Scientist: How does a small helical binder hold on to exposed strands and loops, where hydrophobic side chains lie among charges and backbone groups seeking hydrogen bonds? That is the problem at this site on a Leviviricetes coat protein.

The target sequence is: MSFAKPLVINYAAGTKTLPMINQDSYGSEYYLRESTQEFRMKIRHSKETPTKTGSQMLRHNVELTRTVFGADGAADVVQQAYLIYRHGYRDDIDDAAELGASLTGLMVEARFQDLGAWLS

The starting minibinder is: DKLAEEYIIAGRQLVASYLENGLPEAEFRKIMEFLLKNFREDFGGKKQEVYDELRRLYQEALEAAQ

Modelled complex:
């Protein structure tokens, strides 16, 4: 299983379908342009610099950006949500994924509302 | 079947992005070609009728913009 190509996300009680616009060995990018807004998803992988003892982290970035186009000289409104997921190069992938799943499972819409209300 | 329908939705949205929402023709061509390539990678020659529909959407959009 991998990220779908078109990528479907839930948004505002409906869905948005983002076709892939780029892919290489280290990631992918998806994009949807609508009349008043656009959505962009970027997925990137990188190998961090190893330590002197040979330990190395892998880094995975998932970024979703929504831009609402400004009208009549108004500036665009931009919203972004990032996920950065890091684990050791030699880690068991299934074991490491449990941490990511725990964080994303907590971060439902109500928790983002809490953040906006300056709660913690 | 669900994945093939998602490709059709993506194709229709891409056509609207080009014809109605200001996506430049060069970007439309690039993304549509990528969509067709991804379809072949996922379906390996199966669902030819869906592939043909995607190509029809592509060609008709280019013609409509002339």
């Amino acid at each position: 299983m991998s990220f779908a190509k078109p990528l479907v996300i839930n948004y505002a009680a409906g869905t948005k379908t983002l076709p892939m616009i780029n892919q290489d060995s280290y990631g992918s990018e998806y994009y949807l342009r609508e009349s008043t807004q656009e959505f962009r998803m970027k997925i990137r992988h990188s190998k961090e610099t190893p330590t002197k003892t040979g330990s190395q982290m892998l880094r995975h970035n998932v970024e979703l950006t929504r831009t609402v186009f400004g009208a009549d000289g108004a500036a665009d409104v931009v919203q972004q949500a990032y996920l950065i997921y890091r684990h050791g190069y030699r880690d068991d992938i299934d074991d490491a994924a449990e941490l990511g799943a725990s964080l994303t499972g907590l971060m439902v819409e109500a928790r983002f509302q809490d953040l906006g209300a300056w709660l913690s | 079947d669900k994945l093939a329908e998602e490709y059709i939705i993506a194709g229709r949205q891409l056509v609207a992005s080009y014809l109605e929402n200001g996506l430049p023709e060069a970007e439309f061509r690039k993304i549509m070609e990528f969509l067709l390539k991804n379809f072949r990678e996922d379906f390996g020659g199966k669902k030819q009728e869906v592939y043909d529909e995607l190509r029809r959407l592509y060609q008709e959009a280019l013609e409509a913009a002339q």

Colleague: Every structure and outcome here is computed, not measured. At the start, the binder's first helix runs from target K5 and P6 past T17 to R33. Its second helix covers target P19 through Q23 and offers two acidic side chains to target K5. Each candidate is compared with the template, meaning the best design so far.

Scientist: What do the binder swaps S17F and F34Y do?

Colleague: They come out behind in the prediction. In the template, S17 on the first helix hydrogen-bonds to the backbone of target R33, and F34 on the second rests against target M20 through Q23. Phenylalanine cannot make serine's bond, but the candidate has no reliable placement, and either swap could be responsible.

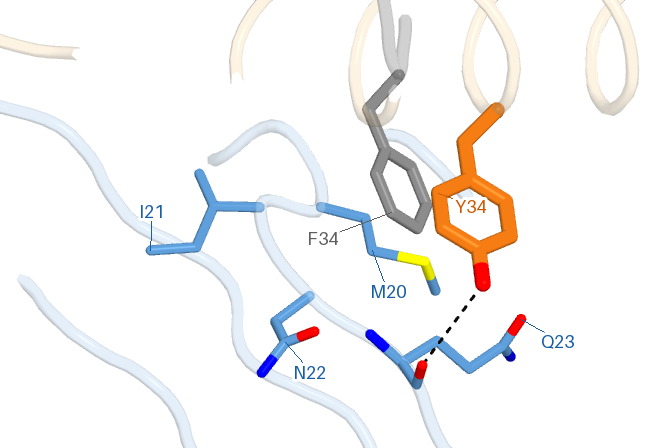
F34Y beside target M20 through Q23, with the old side chain gray, the new one orange and target residues blue. The close-ups each come from a single predicted structure, whose polar contacts are dashed; some don't hold up in repeat predictions, and the text doesn't count them.

Scientist: And L23R with F34Q?

Colleague: That pair also falls behind, with its position uncertain. Binder L23, in the loop between the helices, grazes target Y31 and R33. Arginine there may repel target R33, while glutamine gives up the binder's aromatic ring at 34.

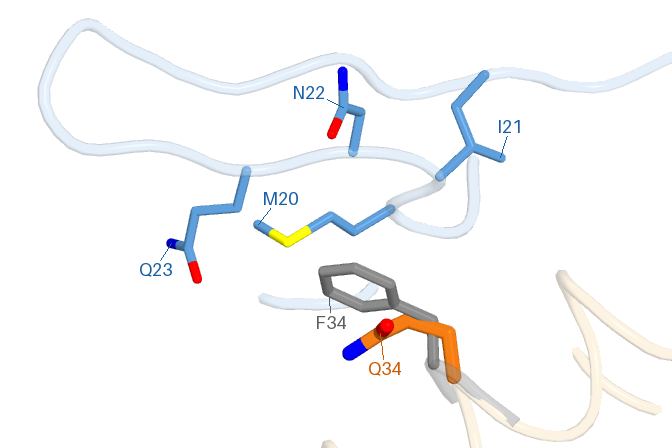
F34Q beside target M20, I21, N22 and Q23.

Scientist: What about I31L and D42Q, both on the second helix?

Colleague: The candidate trails the template. Binder I31 sits against target P19 and I21, and binder D42 forms a salt bridge with target K5. Altered branching or the lost charge could matter, though no dependable complex emerges to show which.

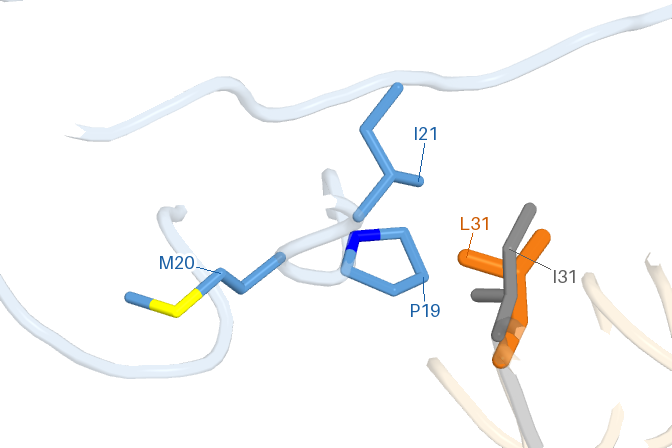
I31L with target P19, M20 and I21.

Scientist: How does L23W fare alone?

Colleague: It comes out behind. Leucine's light contact with target Y31 and R33 gives way to an unsettled complex, so I can only suggest that tryptophan is too bulky for this loop position.

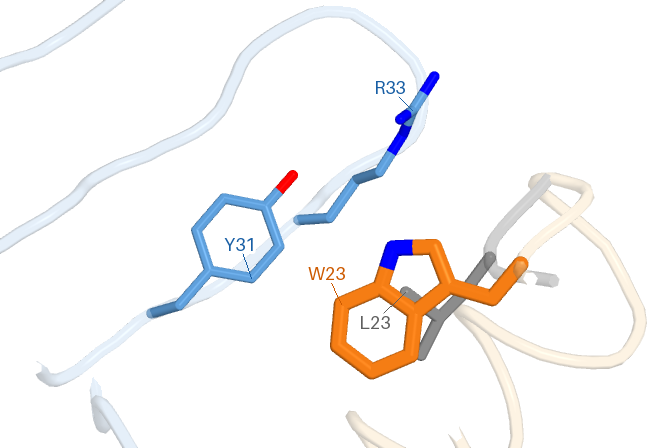
L23W next to target Y31 and R33.

Scientist: Suppose E6K, S17Q and F34L come together.

Colleague: The prediction puts them behind and finds no convincing arrangement. Three contacts are at stake: binder E6 against target V8, binder S17's bond to the target backbone, and binder F34's ring over target M20 through Q23. Their effects cannot be separated.

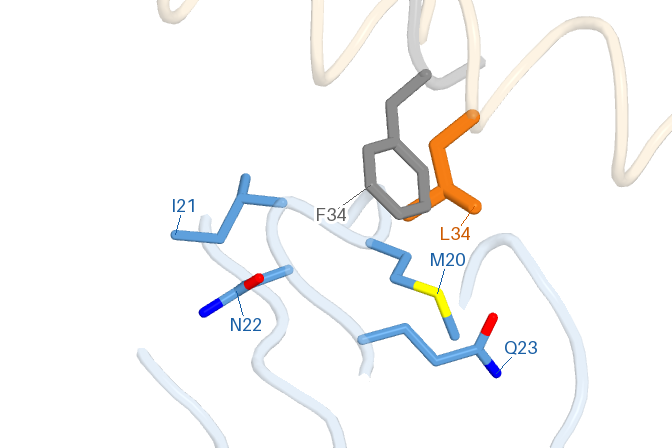
F34L alongside target M20 through Q23.

Scientist: What happens with A10I and L23G?

Colleague: They lose ground. Binder A10, on the first helix, lies against target P6, where isoleucine might crowd the fit. Glycine removes the side chain near target Y31 and R33 and may loosen the loop. Both are guesses, since the new contacts are unresolved.

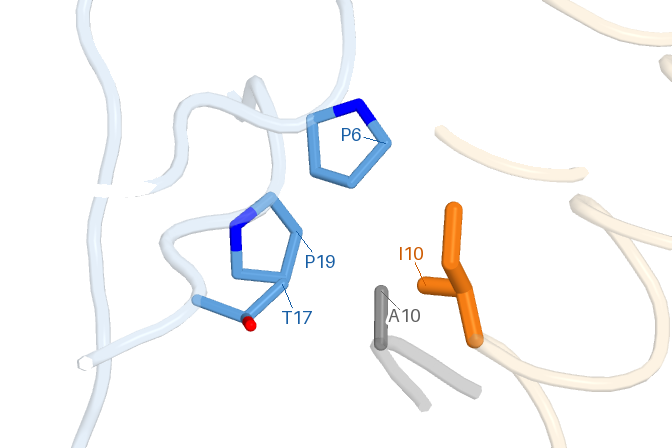
A10I among target P6, T17 and P19.

Scientist: And Q13L?

Colleague: It finishes behind, without a trustworthy placement. Binder Q13, on the first helix, touches target L32 and hydrogen-bonds to the backbone of target T17. Leucine can pack but cannot supply that bond, which may be the cost.

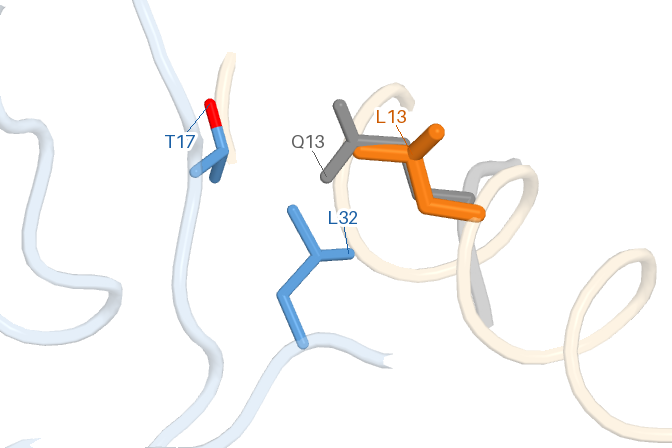
Q13L near target T17 and L32.

Scientist: What do L14M and I31H give?

Colleague: They come out far ahead in the prediction, and both enter the template. On the first helix, L14 has no consistent target contact, whereas M14 reaches target P19, as binder A10 now does too. Binder position 31 trades target P19 for Y31 while keeping I21. Flexible methionine plausibly covers the proline while histidine offers a polar ring to the tyrosine, but this candidate cannot divide the credit.

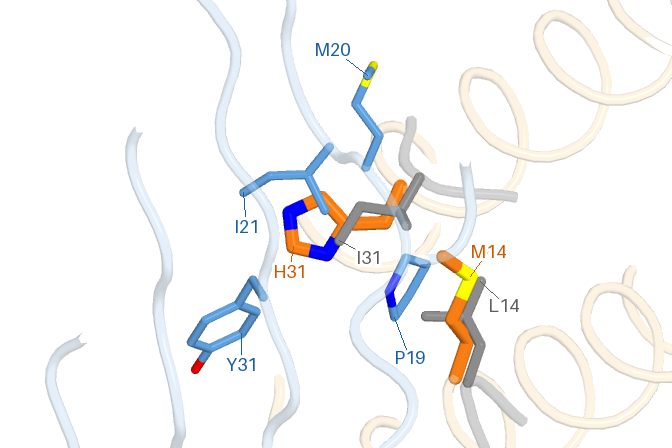
I31H and L14M with target P19, M20, I21 and Y31.

Scientist: How about I9H with E41Y?

Colleague: That candidate lands far behind the new template, with no clear docking position. Binder I9 loses the aliphatic side chain that meets target T17, and binder E41 loses the charge that pairs with target K5 in the starting design. Either might contribute.

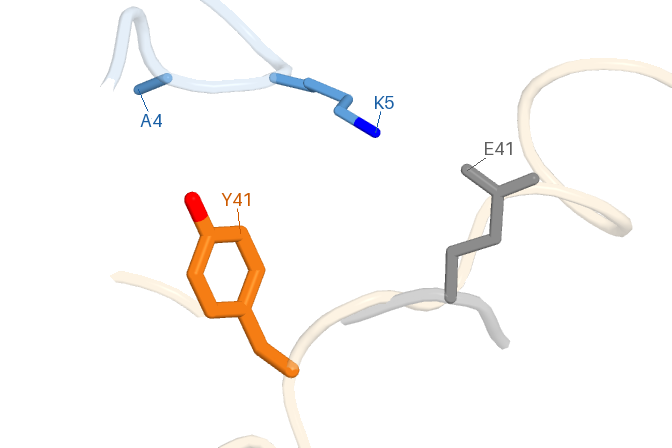
E41Y near target A4 and K5, with the variant laid onto the earlier design's pose.

Scientist: And D42I alone?

Colleague: It drops far behind and leaves the complex uncertain. Binder D42 only brushes target K5 in this template, so the contacts do not explain so large a loss. An acid near that lysine may help even without a steady salt bridge.

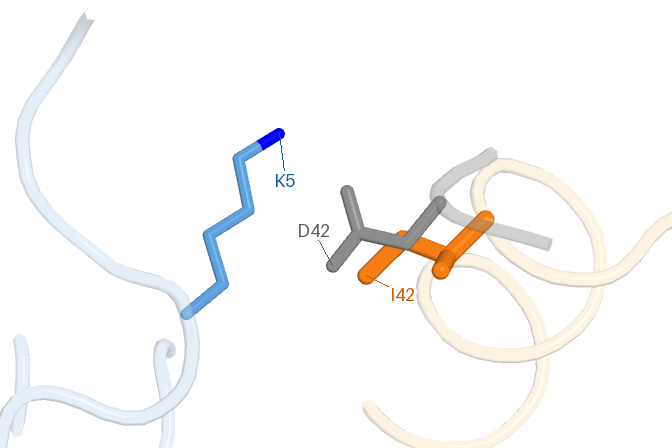
D42I beside target K5.

Scientist: What if H31I restores the original residue?

Colleague: The prediction places it far behind. Histidine's fit against target I21 and Y31 gives way to no reliable arrangement. Since binder M14 remains, this isolates histidine as important, though it leaves open how much methionine adds alongside it.

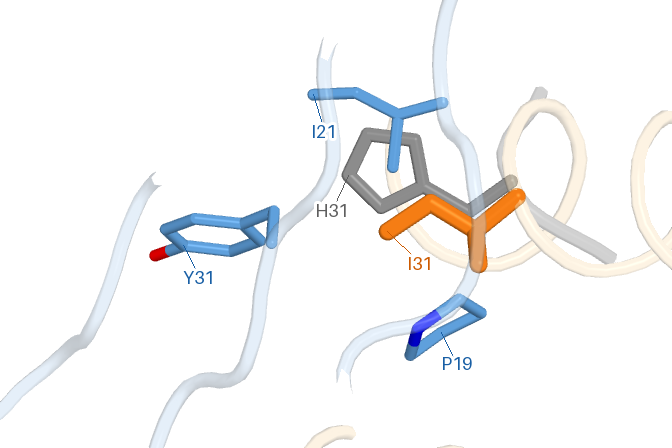
H31I with target P19, I21 and Y31.

Scientist: Take A10V, F34Y and N38Q together.

Colleague: They fall far behind. In the template, binder A10 meets target P6 and P19, binder F34 covers target M20 through Q23, and binder N38 on the second helix touches target K5. Every swap adds bulk, so crowding is plausible, but the modelled complex is too uncertain to tell.

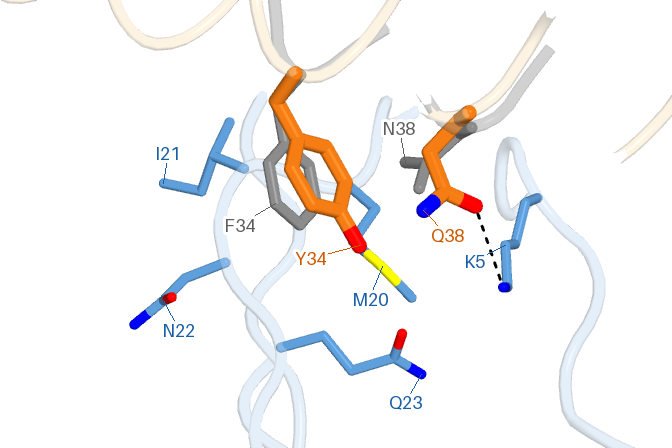
F34Y and N38Q with target K5 and M20 through Q23.

Scientist: What about L3E, N21Y and H31N?

Colleague: This candidate comes out behind. Binder position 3 loses its faint touch on target K5 and P6. In the loop, Y21 keeps the backbone hydrogen bond to target R33 and adds packing there, while binder N31 keeps target I21 but misses Y31. Elsewhere, binder K30 gains a bond to the backbone of target I21 and binder D42 regains its salt bridge, but binder S17 loses its bond. The gains apparently fail to cover the losses.

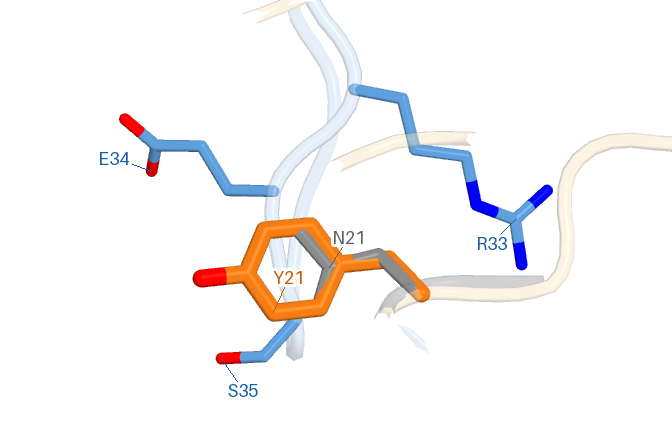
N21Y against target R33, E34 and S35.

Scientist: How does L23E do?

Colleague: It ends up far behind. Binder L23 now rests against target R33, whereas glutamate only skims target Y31 and R33. No salt bridge appears despite the opposite charges, suggesting that this spot favors nonpolar contact with the arginine.

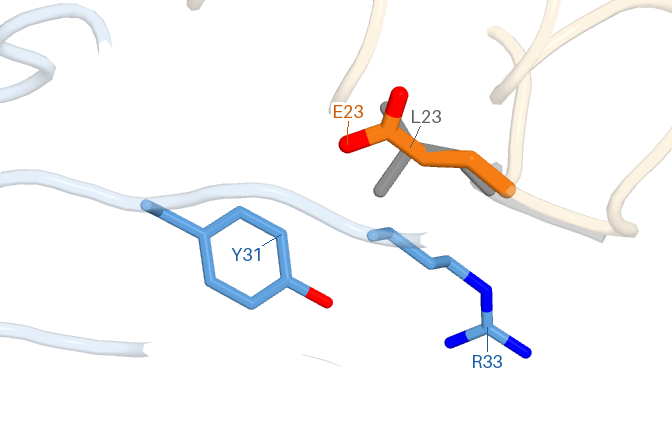
L23E near target Y31 and R33.

Scientist: And E6G, in the first helix?

Colleague: It moves far ahead and becomes the template. Glutamate's contact with target V8 goes, and glycine just grazes target K5 and P6. The neighbors rearrange: binder L3 meets target K5, and binder I9 moves from target T17 to P6. Binder Y7 leaves target P6 and exchanges its bond to the backbone of target K5 for another hydrogen bond to that lysine. Glycine usually costs helix stability, but removing the side chain may let this helix settle more comfortably.

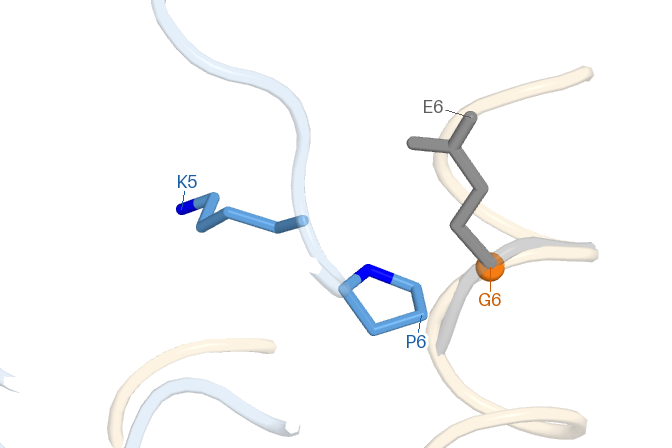
E6G near target K5 and P6, with the old binder laid onto the new pose.

Scientist: What comes of A16K, M32F and K46E?

Colleague: They come out ahead, and all three are carried forward. They sit on the first helix, the second helix and a loop, respectively, and none contacts the target consistently before or after. Binder L3 also loses its packing against target K5, so the contacts do not explain the gain.

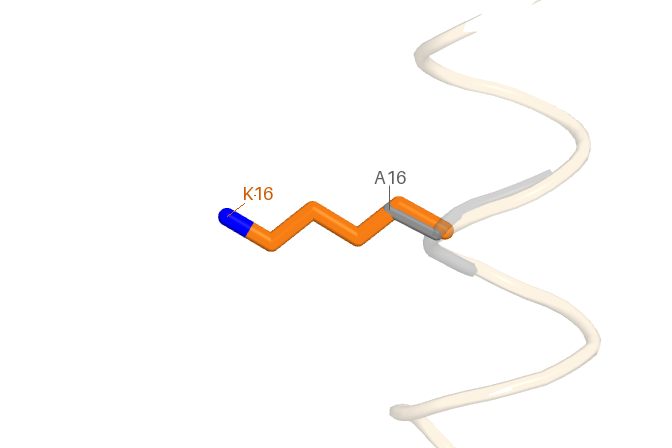
A16K, with no target residue close enough to be drawn.

Scientist: And F34R?

Colleague: That swap is far behind in the prediction. Phenylalanine spans target M20 through Q23, but arginine keeps only I21. Binder Y7 and N38 also lose hydrogen bonds to target K5, and binder L23 loses target R33. The ring seems to support the fit well beyond its own patch.

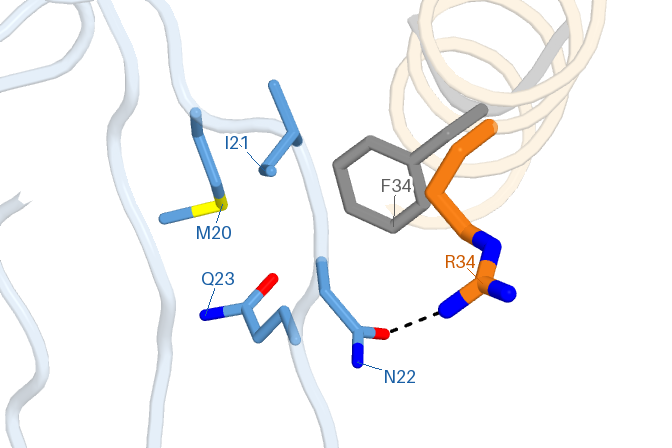
F34R beside target M20 through Q23.

Scientist: What does H31E do?

Colleague: It trails by a wide margin. Glutamate still touches target I21, but both it and binder L23 lack the contact with target Y31. Isoleucine and asparagine at 31 also miss that tyrosine wherever their contacts are resolved, which suggests histidine's ring suits it.

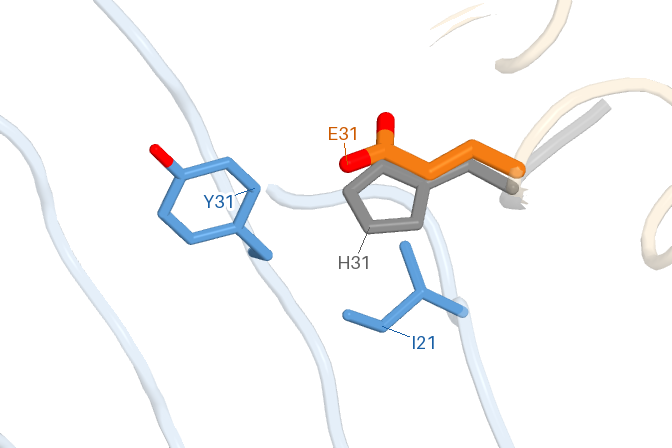
H31E with target I21 and Y31.

Scientist: How about Y7F, L23R and F34W?

Colleague: They come out far behind, and the binder shifts. Lacking the hydroxyl, binder F7 touches target P6 instead of bonding to K5. Binder R23 loses target Y31 and brings a like charge close to target R33. Binder W34 keeps the old patch and adds a bond to the backbone of target I21, so tryptophan itself is not necessarily at fault. Binder I9 and Q13 lose packing on the target's prolines, and binder N21 loses its backbone bond to target R33.

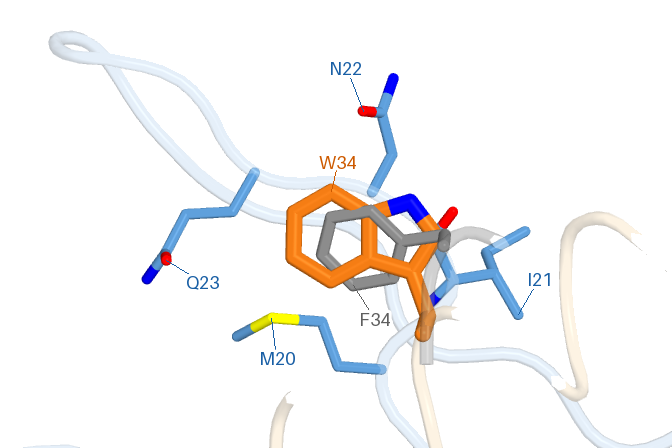
F34W against target M20 through Q23.

Scientist: Which design is best overall?

Colleague: The template carrying E6G, L14M, A16K, I31H, M32F and K46E, which is far ahead of the start and has a confidently predicted interface.

Its sequence is: DKLAEGYIIAGRQMVKSYLENGLPEAEFRKHFEFLLKNFREDFGGEKQEVYDELRRLYQEALEAAQ

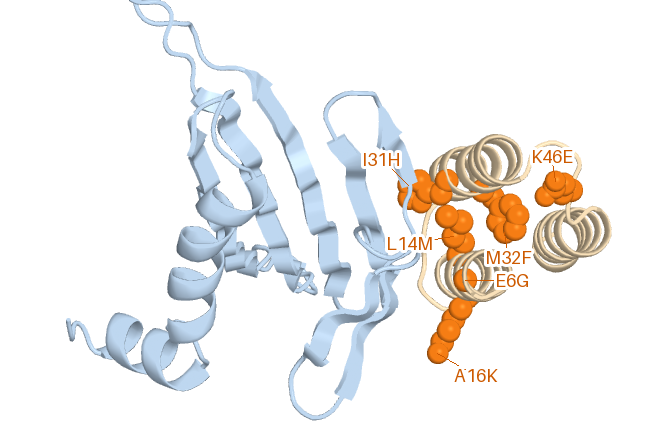
The whole final complex, with the target pale blue, the binder pale orange and side chains that differ from the start as orange spheres.

Scientist: So what does this target want from a binder?

Colleague: The predictions favor two rings on the binder's second helix: H31 against target I21 and Y31, and F34 across target M20 through Q23. On the first helix, small A10, Q13 and flexible M14 gather around target P19, while I9 meets target P6 and glycine is preferred to glutamate at binder position 6. Binder S17 and N21 hydrogen-bond to the backbone around target R33, and nonpolar L23 lies against that arginine. Target K5 is best served by polar partners, namely binder Y7, N38 and acidic D42.

Single swaps in the binder argue against tryptophan or glutamate at 23, isoleucine or glutamate at 31, arginine at 34, leucine at 13 and isoleucine at 42. Extra bulk at 10 or 17 also looks unfavorable in the predictions, though that rests only on combined swaps.